The target is uL22, a protein of the large ribosomal subunit of Enterococcus faecalis.

Target sequence: MSEQITSAKATAKTVRTSPRKARLVIDLIRGKSVADAISILKFTPNKSAGIIEKVLMSAVANAENNFDLDVESLVVSEAFVNEGPTMKRFRPRAKGSASPINKRTSHITVVVTEK

Starting antibody Fv: VH: EVQLVESGGGLVQPGGSLRLSCAASGFTLRKYEMNWVRQAPGKGLEWVGQILLLAGKTTTHYAESVKGRFTISRDDSKNSLYLQMNSLKTEDTAVYYCARDSDDDDDDRYYWGQGTTVTVSS VL: DIVMTQTPLSLSVTPGQPASISCKSSQSLNKRNRYVSVNWVLQKPGQSPQRLIYEISNRTSGVPDRFSGSGSGTDFTLKISRVEAEDVGVYYCMQQYKTSTFGQGTKLEIK

Structure prediction before any mutation:
């Protein structure tokens, strides 16, 4: 009997959102059905929620398109944020100068599993 | 411009109650993590609690020293933050600041009000 | 709650000299299932606090580049490469996730 694939994942690497804020949001969707997770994300008004929703929908698309999994039976089985590289940026200042700033990034992974 | 103005401080007896207000302008309050921070006379900063909107629900977290006695709430129509303080103790005497955390890319500043003074004494 | 312990609690520095403030947490802040931010806050005499550094090493807009933050695990450091008279005040580290905790503060004075 061949091994049966019951999970699919997606990862967004080096996204410009803070790991702390992303963790606050992504912890809410871990263990939820995909429908419940989408609802949670749509009613969380911050940048991290929008990014995490896109990653979730990519994982769902991978589950449906690549493995023919039943979307209505999918749950978020894993969801986590890793710290990405720090990006050097500049913020405009008066008189045509710019100040350096360091922007944190995140790697966001969502795994959905048929249950 | 972002501004935070605290009000409602005063003198209160132990066991009493007081409600602090924080009027926000220059931003939509419900979009941000909002905090209360206090400073007793001659002492350091102490975080009191926060409020944010998660999953369409108001979510709050509190320091253990105030949990069960203090309640943070928000009135989005007035763009205002509140701290209801019940069962006040003398150790709650402090200047109380409201503060707005930054967002990711638009504004990286953590804004503070000028504070309002609460004195709890008999 | 996570305890943040600062050292030193008081620091007297000759203008132009470097200063370094240490902050240690009671638990590792960057474990697999939890990520917390570490911030540095300055309160100048008679003023409201202001955040200097967020997320360990990011300077807030308008903060001079002589301020830098670093650290990982339990150990975090604020450095001032050349102390100026305007830098006097009390410096706090702060951990931040769902709840937040300040260190005790480090008073910086000019010698």
């Amino acid at each position: 009997m061949s091994e049966q694939i019951t999970s699919a994942k997606a990862t967004a690497k080096t996204v410009r959102t803070s790991p702390r804020k992303a963790r606050l949001v992504i912890d809410l969707i871990r263990g939820k059905s995909v429908a419940d997770a989408i609802s949670i994300l749509k009613f969380t008004p911050n940048k991290s929620a929008g990014i995490i929703e896109k990653v979730l929908m990519s994982a769902v698309a991978n589950a449906e398109n690549n493995f023919d999994l039943d979307v209505e039976s999918l749950v978020v089985s894993e969801a986590f944020v890793n710290e990405g590289p720090t990006m050097k940026r500049f913020r405009p200042r008066a008189k045509g100068s710019a100040s350096p700033i360091n922007k944190r990034t995140s790697h966001i992974t969502v795994v959905v599993t048929e249950k | 411009e972002v501004q935070l103005v605290e009000s409602g401080g005063g003198l209160v007896q132990p066991g009493g109650s007081l409600r602090l207000s924080c009027a926000a302008s220059g931003f939509t309050l419900r979009k941000y993590e909002m905090n209360w921070v206090r400073q007793a006379p001659g002492k350091g900063l102490e975080w009191v609690g926060q409020i944010l909107l998660l999953a369409g629900k108001t979510t709050t977290h509190y320091a253990e020293s105030v949990k069960g006695r203090f309640t943070i709430s928000r009135d989005d129509s007035k763009n205002s933050l509140y701290l209801q303080m019940n069962s006040l103790k003398t150790e709650d005497t402090a200047v109380y600041y409201c503060a707005r955390d930054s967002d990711d890319d638009d504004d990286d500043r953590y804004y503070w009000g000028q504070g309002t003074t609460v004195t709890v004494s008999s | 709650d996570i305890v943040m312990t600062q050292t030193p609690l008081s620091l007297s520095v000759t203008p132009g000299q470097p200063a370094s403030i240490s902050c240690k947490s009671s638990q590792s802040l960057n474990k697999r299932n939890r990520y917390v931010s570490v911030n540095w806050v300055l309160q100048k005499p008679g003023q409201s606090p202001q955040r200097l550094i967020y997320e360990i090493s990011n300077r807030t807009s308008g903060v001079p580049d002589r301020f830098s933050g670093s650290g990982s695990g339990t150990d975090f450091t604020l450095k001032i490469s050349r102390v100026e008279a305007e830098d006097v005040g009390v410096y706090y580290c702060m951990q931040q996730y769902k709840t937040s905790t300040f260190g005790q503060g480090t008073k910086l004075e000019i010698k």

Numbering is sequential along each chain. The target site is rich in positive charge, including R20, K21, K47, R91, K103 and R104, and has a hydrophobic patch at L28, I40, F43 and P45. The antibody meets the charges with acidic residues, many in CDR-H3, and covers the patch with CDR-H2.

All structures and outcomes here are computed, with no experimental confirmation. Each mutant is built on and compared with the baseline, the best design so far, and its mutations are kept only if it does better.

## Mutant 1

Would the target prefer a mutant with heavy-chain D to L at position 108, plus light-chain I to Q at 56, S to W at 61 and Q to D at 96?

Result: No, the baseline is predicted to bind better. Heavy-chain D108 normally forms a salt bridge with target R91, and light-chain S61 hydrogen-bonds to it. Losing these polar partners may hurt, but the mutant cannot be placed reliably on the target.

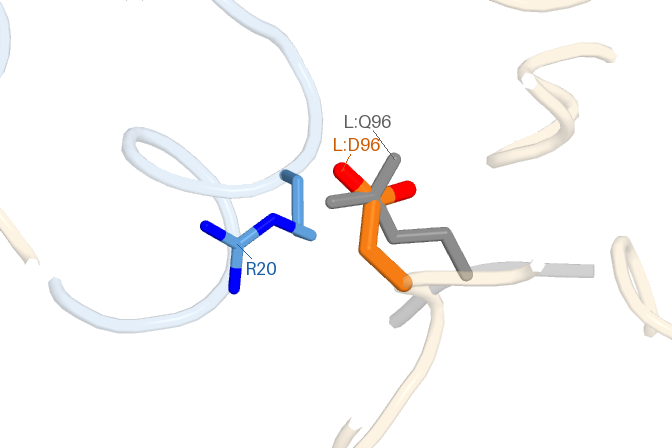
Light-chain Q to D at position 96 with target R20, showing the old side chain in gray, the new in orange and the target in blue. Each close-up shows one of several predicted models, with close polar atoms joined by dashes; a bond that most other predictions lack is treated as absent in the text.

## Mutant 2

What would you expect from light-chain Y to N at position 35 and Q to E at 96?

Result: Expect roughly unchanged binding. Light-chain E96 gains a salt bridge to target R20. The smaller N35 hydrogen-bonds to target R23 but gives up tyrosine's packing against P19, R20 and E83, so gain and loss may cancel.

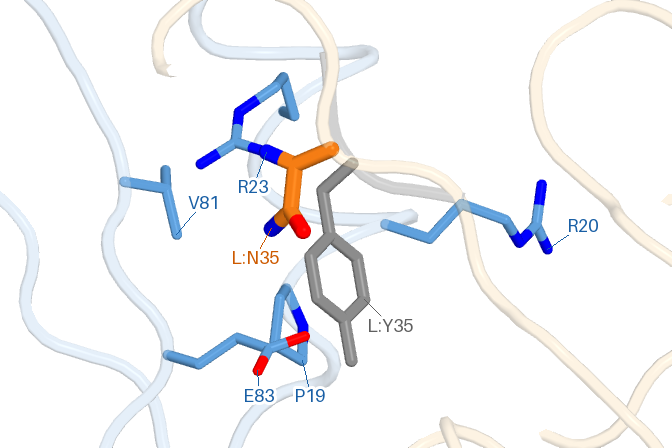
Light-chain Y to N at position 35, with target P19, R20, R23 and E83.

## Mutant 3

Which way does affinity move with heavy-chain E to D at position 33, plus light-chain E to T at 55, N to T at 58 and S to E at 61?

Result: Downward, in the prediction. In the baseline, heavy-chain E33 pairs with target R20, while light-chain E55 and N58 lie against target R104. Shorter side chains at 33 and 55 may fail to reach, though the new binding geometry is uncertain.

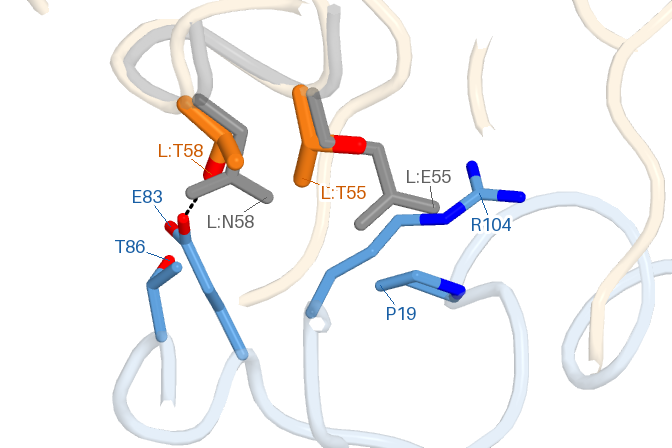
Light-chain E to T at position 55 and N to T at 58, with target P19, E83, T86 and R104.

## Mutant 4

Would light-chain N to L at position 30, S to D at 37, I to T at 56 and K to P at 98 beat the baseline?

Result: No; neither is predicted to bind better. The antibody shifts, and light-chain D37 settles against target R20 without a salt bridge, while light-chain P98 loses lysine's contact with target L24.

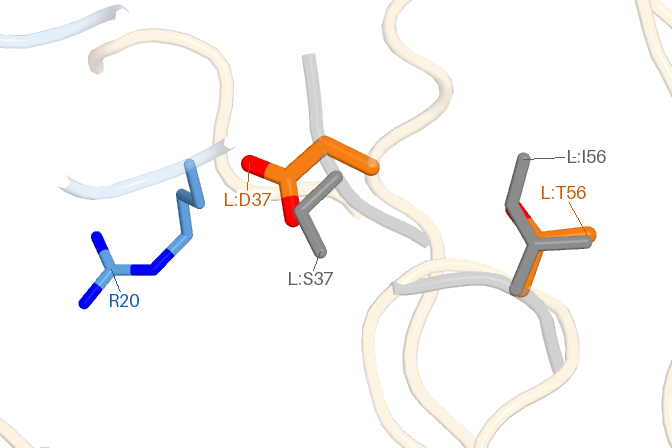
Light-chain S to D at position 37 and I to T at 56, with target R20.

## Mutant 5

What should follow from heavy-chain D to Y at position 106, plus light-chain R to G at 32, V to P at 38 and I to T at 56?

Result: Expect weaker binding, most likely. The original residues hardly meet the target and no dependable complex emerges, so contacts offer no explanation. Glycine and proline may disturb the shape of CDR-L1.

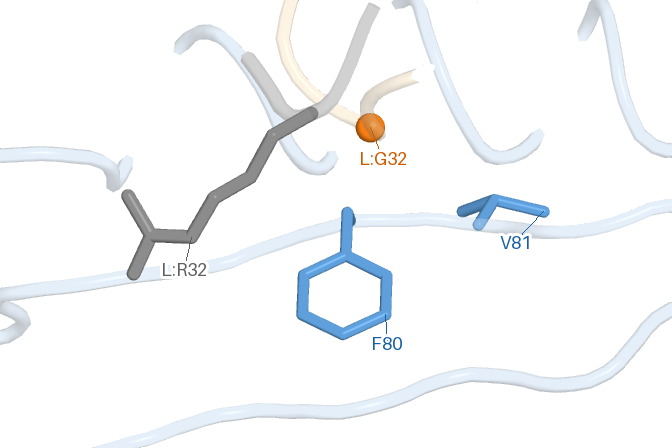
Light-chain R to G at position 32, with target F80 and V81.

## Mutant 6

Where does affinity go with heavy-chain E to I at position 33 and light-chain Y to Q at 97?

Result: Predicted affinity stays put. Heavy-chain I33 trades a salt bridge with target R20 for packing against L24, and light-chain Q97 loses hydrogen bonds to target R20 and D27. The antibody repositions, and new hydrogen bonds elsewhere may compensate.

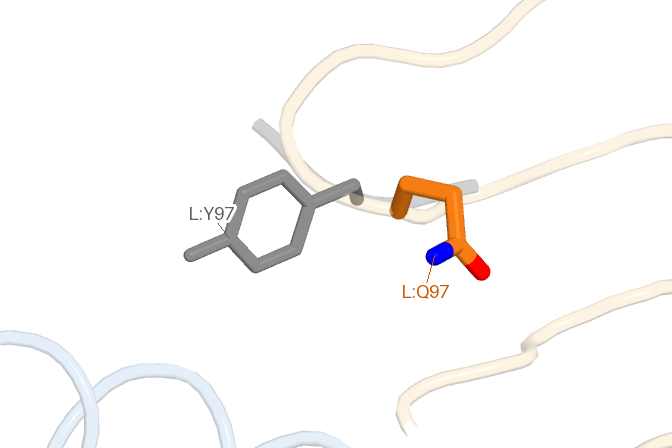
Light-chain Y to Q at position 97, with no target residue near enough to show.

## Mutant 7

Would heavy-chain D to Q at position 104 with light-chain R to W at 34 be preferred over the baseline?

Result: No; their modelled binding is about equal. Heavy-chain Q104 rests against target S18 but loses aspartate's hydrogen bonds to T17 and S18. A backbone hydrogen bond to target R23 passes from light-chain position 34 to Y35, perhaps limiting the cost.

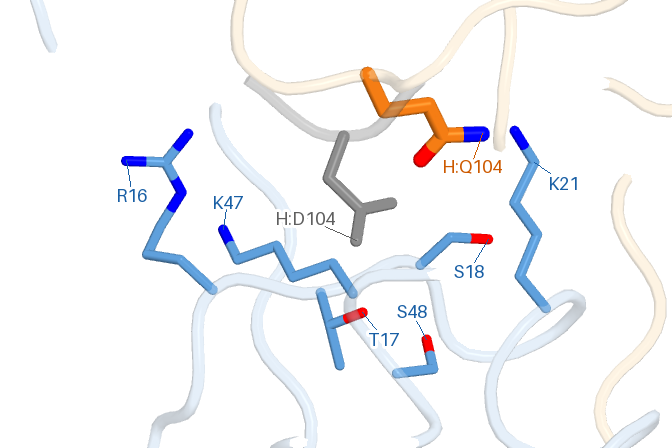
Heavy-chain D to Q at position 104, with target T17, S18 and K21.

## Mutant 8

What would you expect from heavy-chain L to Y at position 54 and D to T at 104, plus light-chain R to Q at 34 and Q to Y at 96?

Result: Weaker binding is expected. Heavy-chain L54 ordinarily fits against target L28, and light-chain Q96 against target R20. Bulky tyrosines may crowd these spots, but the mutant's placement is too uncertain to tell.

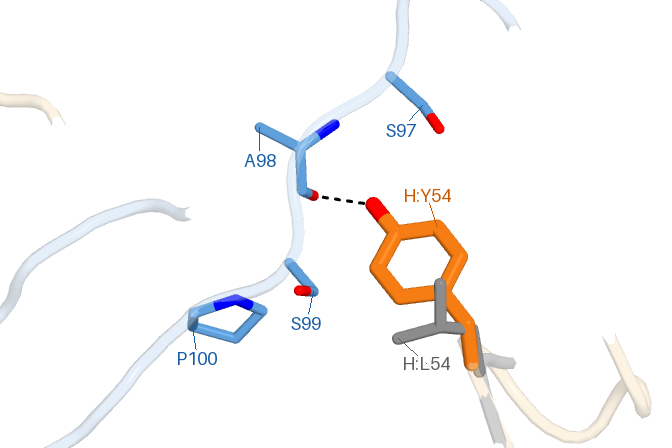
Heavy-chain L to Y at position 54, with target S97, A98, S99 and P100.

## Mutant 9

Which way does affinity move with heavy-chain L to I at position 53, G to N at 56 and D to P at 106, plus light-chain S to E at 37?

Result: Upward, by prediction, and this becomes the baseline. Light-chain E37 forms a salt bridge with target R20, which serine only grazes; its extra length may supply what aspartate lacks in mutant 4. Heavy-chain N56 keeps the backbone hydrogen bond to target F43 and adds packing, while heavy-chain I53 stays against target P45. No single mutation can take the credit.

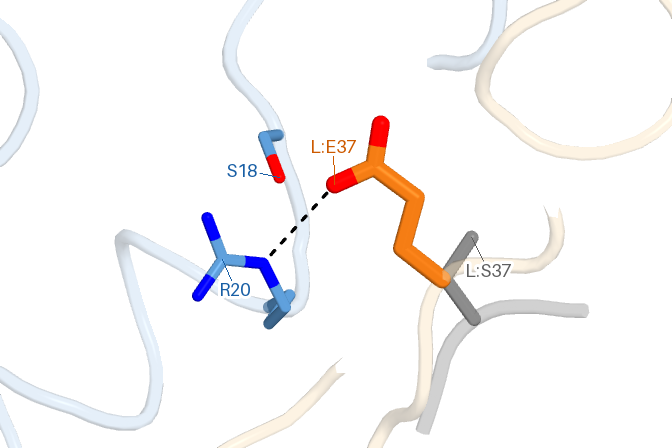
Light-chain S to E at position 37, with target S18 and R20.

## Mutant 10

Would heavy-chain K to D at position 31 and A to V at 55 engage the target better?

Result: No, the baseline is predicted to bind far better. Heavy-chain A55 nestles against target I40, with a backbone hydrogen bond to T44. Branched valine may not fit there, although no reliable complex emerges and the charge reversal could also matter.

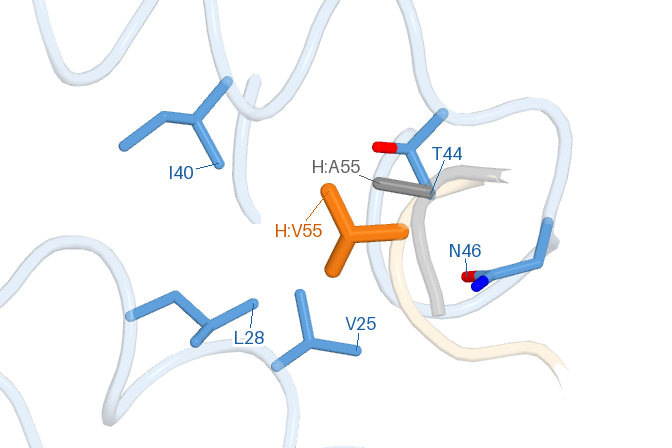
Heavy-chain A to V at position 55, with target L28, I40 and T44.

## Mutant 11

What should follow from heavy-chain S to D at position 102 and light-chain Q to H at 96?

Result: Expect binding to weaken, probably. Heavy-chain D102 adds salt bridges to target K21 and R104, and light-chain H96 adds a hydrogen bond to target R20. These attractive contacts do not explain the decline.

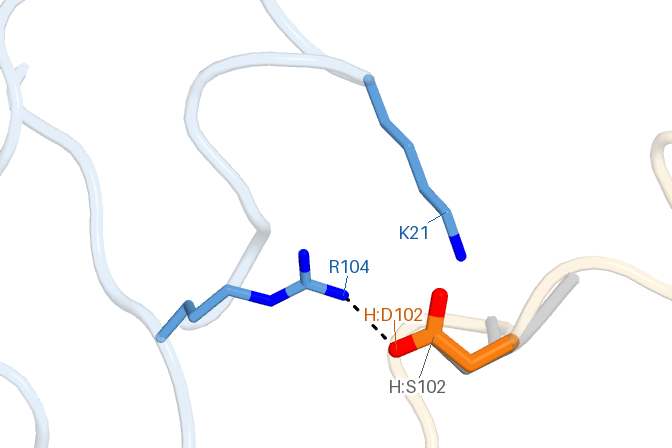
Heavy-chain S to D at position 102, with target K21 and R104.

## Mutant 12

Where does affinity go with heavy-chain S to D at position 102 and light-chain K to E at 98?

Result: Computed affinity falls. The antibody shifts, separating heavy-chain position 102 from target K21 and light-chain position 98 from target L24. Light-chain E37, Q96 and Y97 also lose contacts with target R20, a plausible source of the drop.

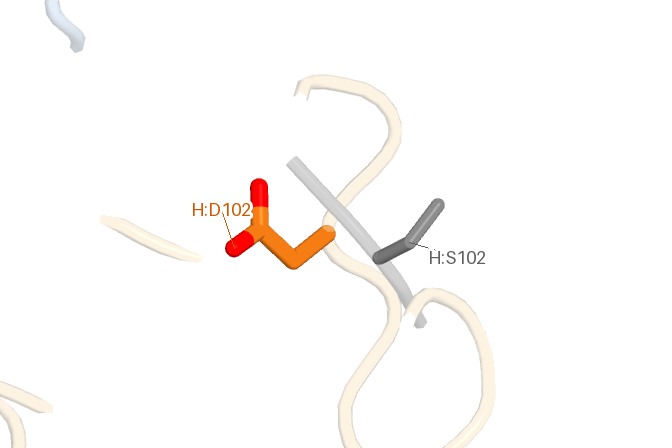
Heavy-chain S to D at position 102, with no target residue close enough to draw.

## Mutant 13

Would the target prefer heavy-chain D to E at position 104 and P to Q at 106, plus light-chain Y to M at 35 and S to W at 61?

Result: No, predicted binding favors the baseline. Heavy-chain E104 and light-chain M35 retain most earlier contacts, and light-chain W61 adds packing against target R91 and R93. Heavy-chain R109 approaches the like-charged target R91, but the contacts give no clear explanation.

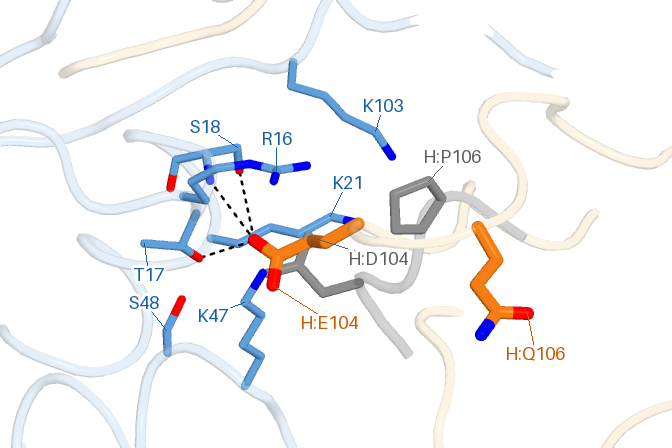
Heavy-chain D to E at position 104 and P to Q at 106, with target T17, S18, K21 and K103.

## Mutant 14

What would you expect from light-chain Q to S at position 96 and K to V at 98?

Result: Expect weaker binding, most likely. Light-chain S96 still touches target R20, but V98 only brushes target L24. Lysine's long carbon chain may provide packing that valine is too short to match.

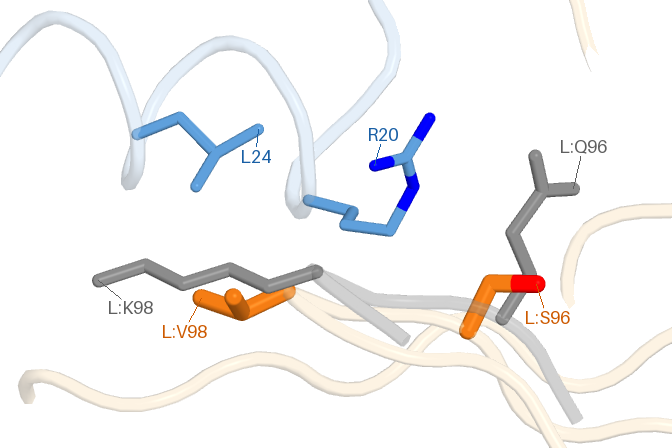
Light-chain Q to S at position 96 and K to V at 98, with target R20 and L24.

## Mutant 15

Which way does affinity move with heavy-chain N to L at position 56 and light-chain I to T at 56?

Result: Downward, as modelled. Both positions keep their contacts, so the cost may be indirect: light-chain E37 loses packing against target R20, as does light-chain Y97 against target L24.

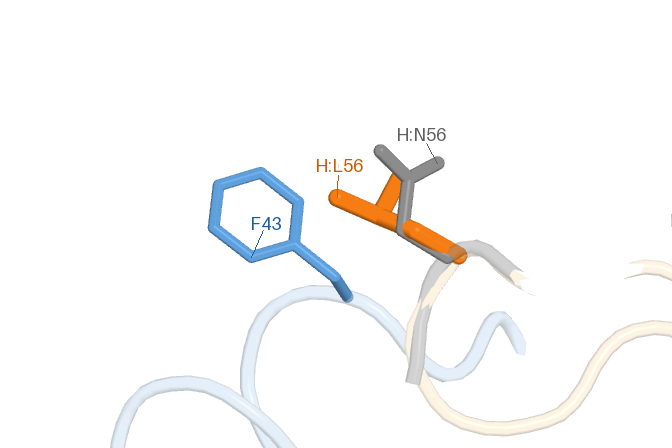
Heavy-chain N to L at position 56, with target F43.

## Mutant 16

Would heavy-chain S to D at position 102, plus light-chain K to E at 31, V to F at 38 and S to I at 100, beat the baseline?

Result: Yes, it is predicted to bind better and becomes the baseline. Heavy-chain D102 replaces a backbone hydrogen bond to target K21 with a salt bridge. The light-chain mutations make no lasting target contact but may adjust the loops. Since D102 also appears in mutants 11 and 12, its value seems to depend on its company.

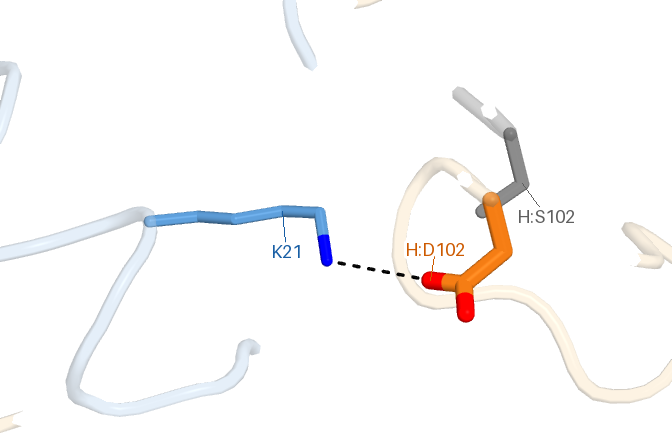
Heavy-chain S to D at position 102, with target K21.

## Mutant 17

What should follow from heavy-chain N to M at position 56 and D to E at 104, plus light-chain V to E at 36 and E to Q at 55?

Result: Expect much weaker binding. Heavy-chain D104 now links target T17, S18, K21, K47 and K103, a network that longer glutamate may strain. Neutral light-chain Q55 cannot keep glutamate's salt bridge to target R104. With no trustworthy placement for the mutant, both explanations are tentative.

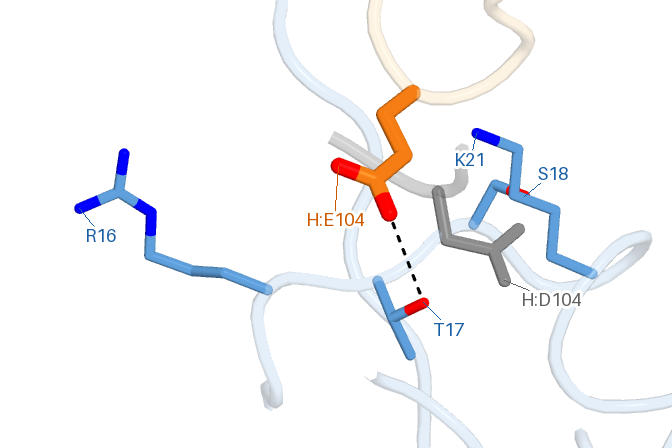
Heavy-chain D to E at position 104, with target R16, T17, S18 and K21.

## Mutant 18

Where does affinity go with heavy-chain P to Y at position 106 and light-chain V to I at 36?

Result: Predicted affinity rises, and both mutations join the baseline. Heavy-chain Y106 keeps the backbone hydrogen bond to target R91, while light-chain I36 has no stable target contact, so direct contacts explain little. Removing proline may relax CDR-H3, where D105 gains a backbone hydrogen bond to target K103.

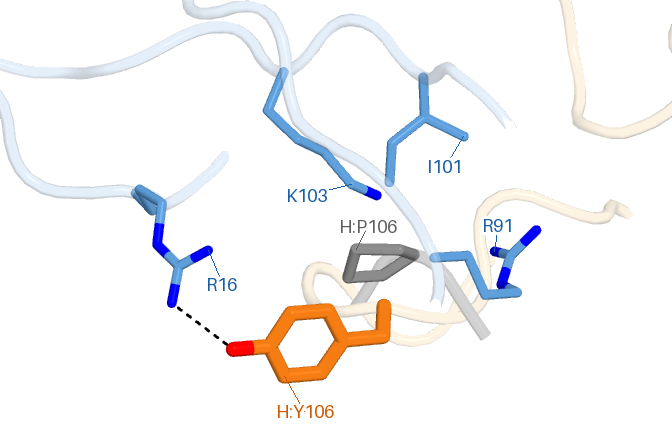
Heavy-chain P to Y at position 106, with target R91, I101 and K103.

## Mutant 19

Would the target prefer heavy-chain I to K at position 53, N to G at 56, D to S at 102 and Y to D at 106?

Result: No, the baseline is predicted to bind far better. In order, these mutations give up packing against target P45, packing against F43, the salt bridge to K21 and the backbone hydrogen bond to R91. The losses probably add up.

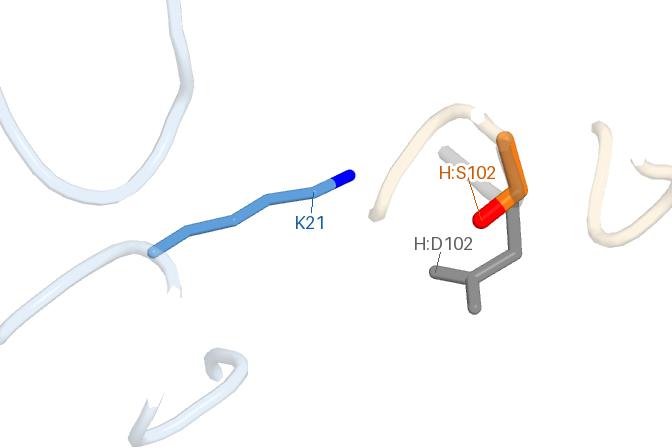
Heavy-chain D to S at position 102, with target K21.

## What this target wants

Mutant 18 is the best design overall. It is predicted to bind far better than the start, with moderate confidence in its interface.

Final sequence: VH: EVQLVESGGGLVQPGGSLRLSCAASGFTLRKYEMNWVRQAPGKGLEWVGQILILANKTTTHYAESVKGRFTISRDDSKNSLYLQMNSLKTEDTAVYYCARDDDDDYDDRYYWGQGTTVTVSS VL: DIVMTQTPLSLSVTPGQPASISCKSSQSLNERNRYIEFNWVLQKPGQSPQRLIYEISNRTSGVPDRFSGSGSGTDFTLKISRVEAEDVGVYYCMQQYKTITFGQGTKLEIK

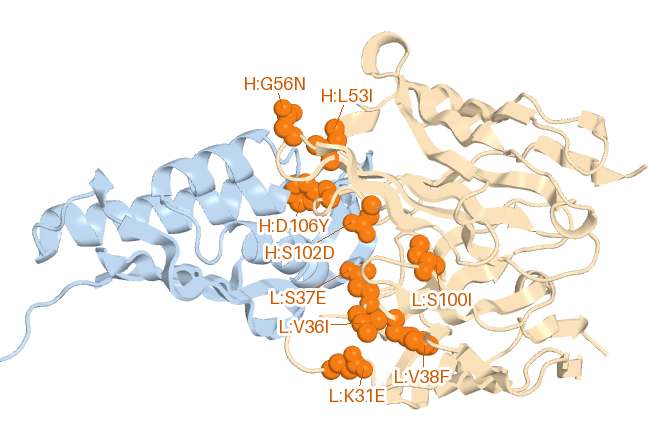
The final complex, with the target pale blue, the antibody pale orange and side chains changed from the start as orange spheres.

The predictions favor acidic side chains that reach the target's positive charges. Heavy-chain E33 and D101 and light-chain E37 surround target R20. Heavy-chain D101 and D102 pair with target K21, heavy-chain D105 with target K47, and light-chain E55 with target R104. Heavy-chain D104 hydrogen-bonds to target T17 and S18. An added salt bridge does not guarantee a gain, however.

They also favor close packing. Hydrophobic heavy-chain I53, L54 and small A55 meet target P45, L28 and I40, with heavy-chain N56 against target F43. Aromatic light-chain Y35 and Y97 lie against target R20, and the long light-chain K98 reaches target L24.

Because mutations come in groups, the cautions are provisional. The predictions lean against extra bulk at heavy-chain 54 and 55, lysine at heavy-chain 53, glutamate at heavy-chain 104, and removing the negative charge at light-chain 55.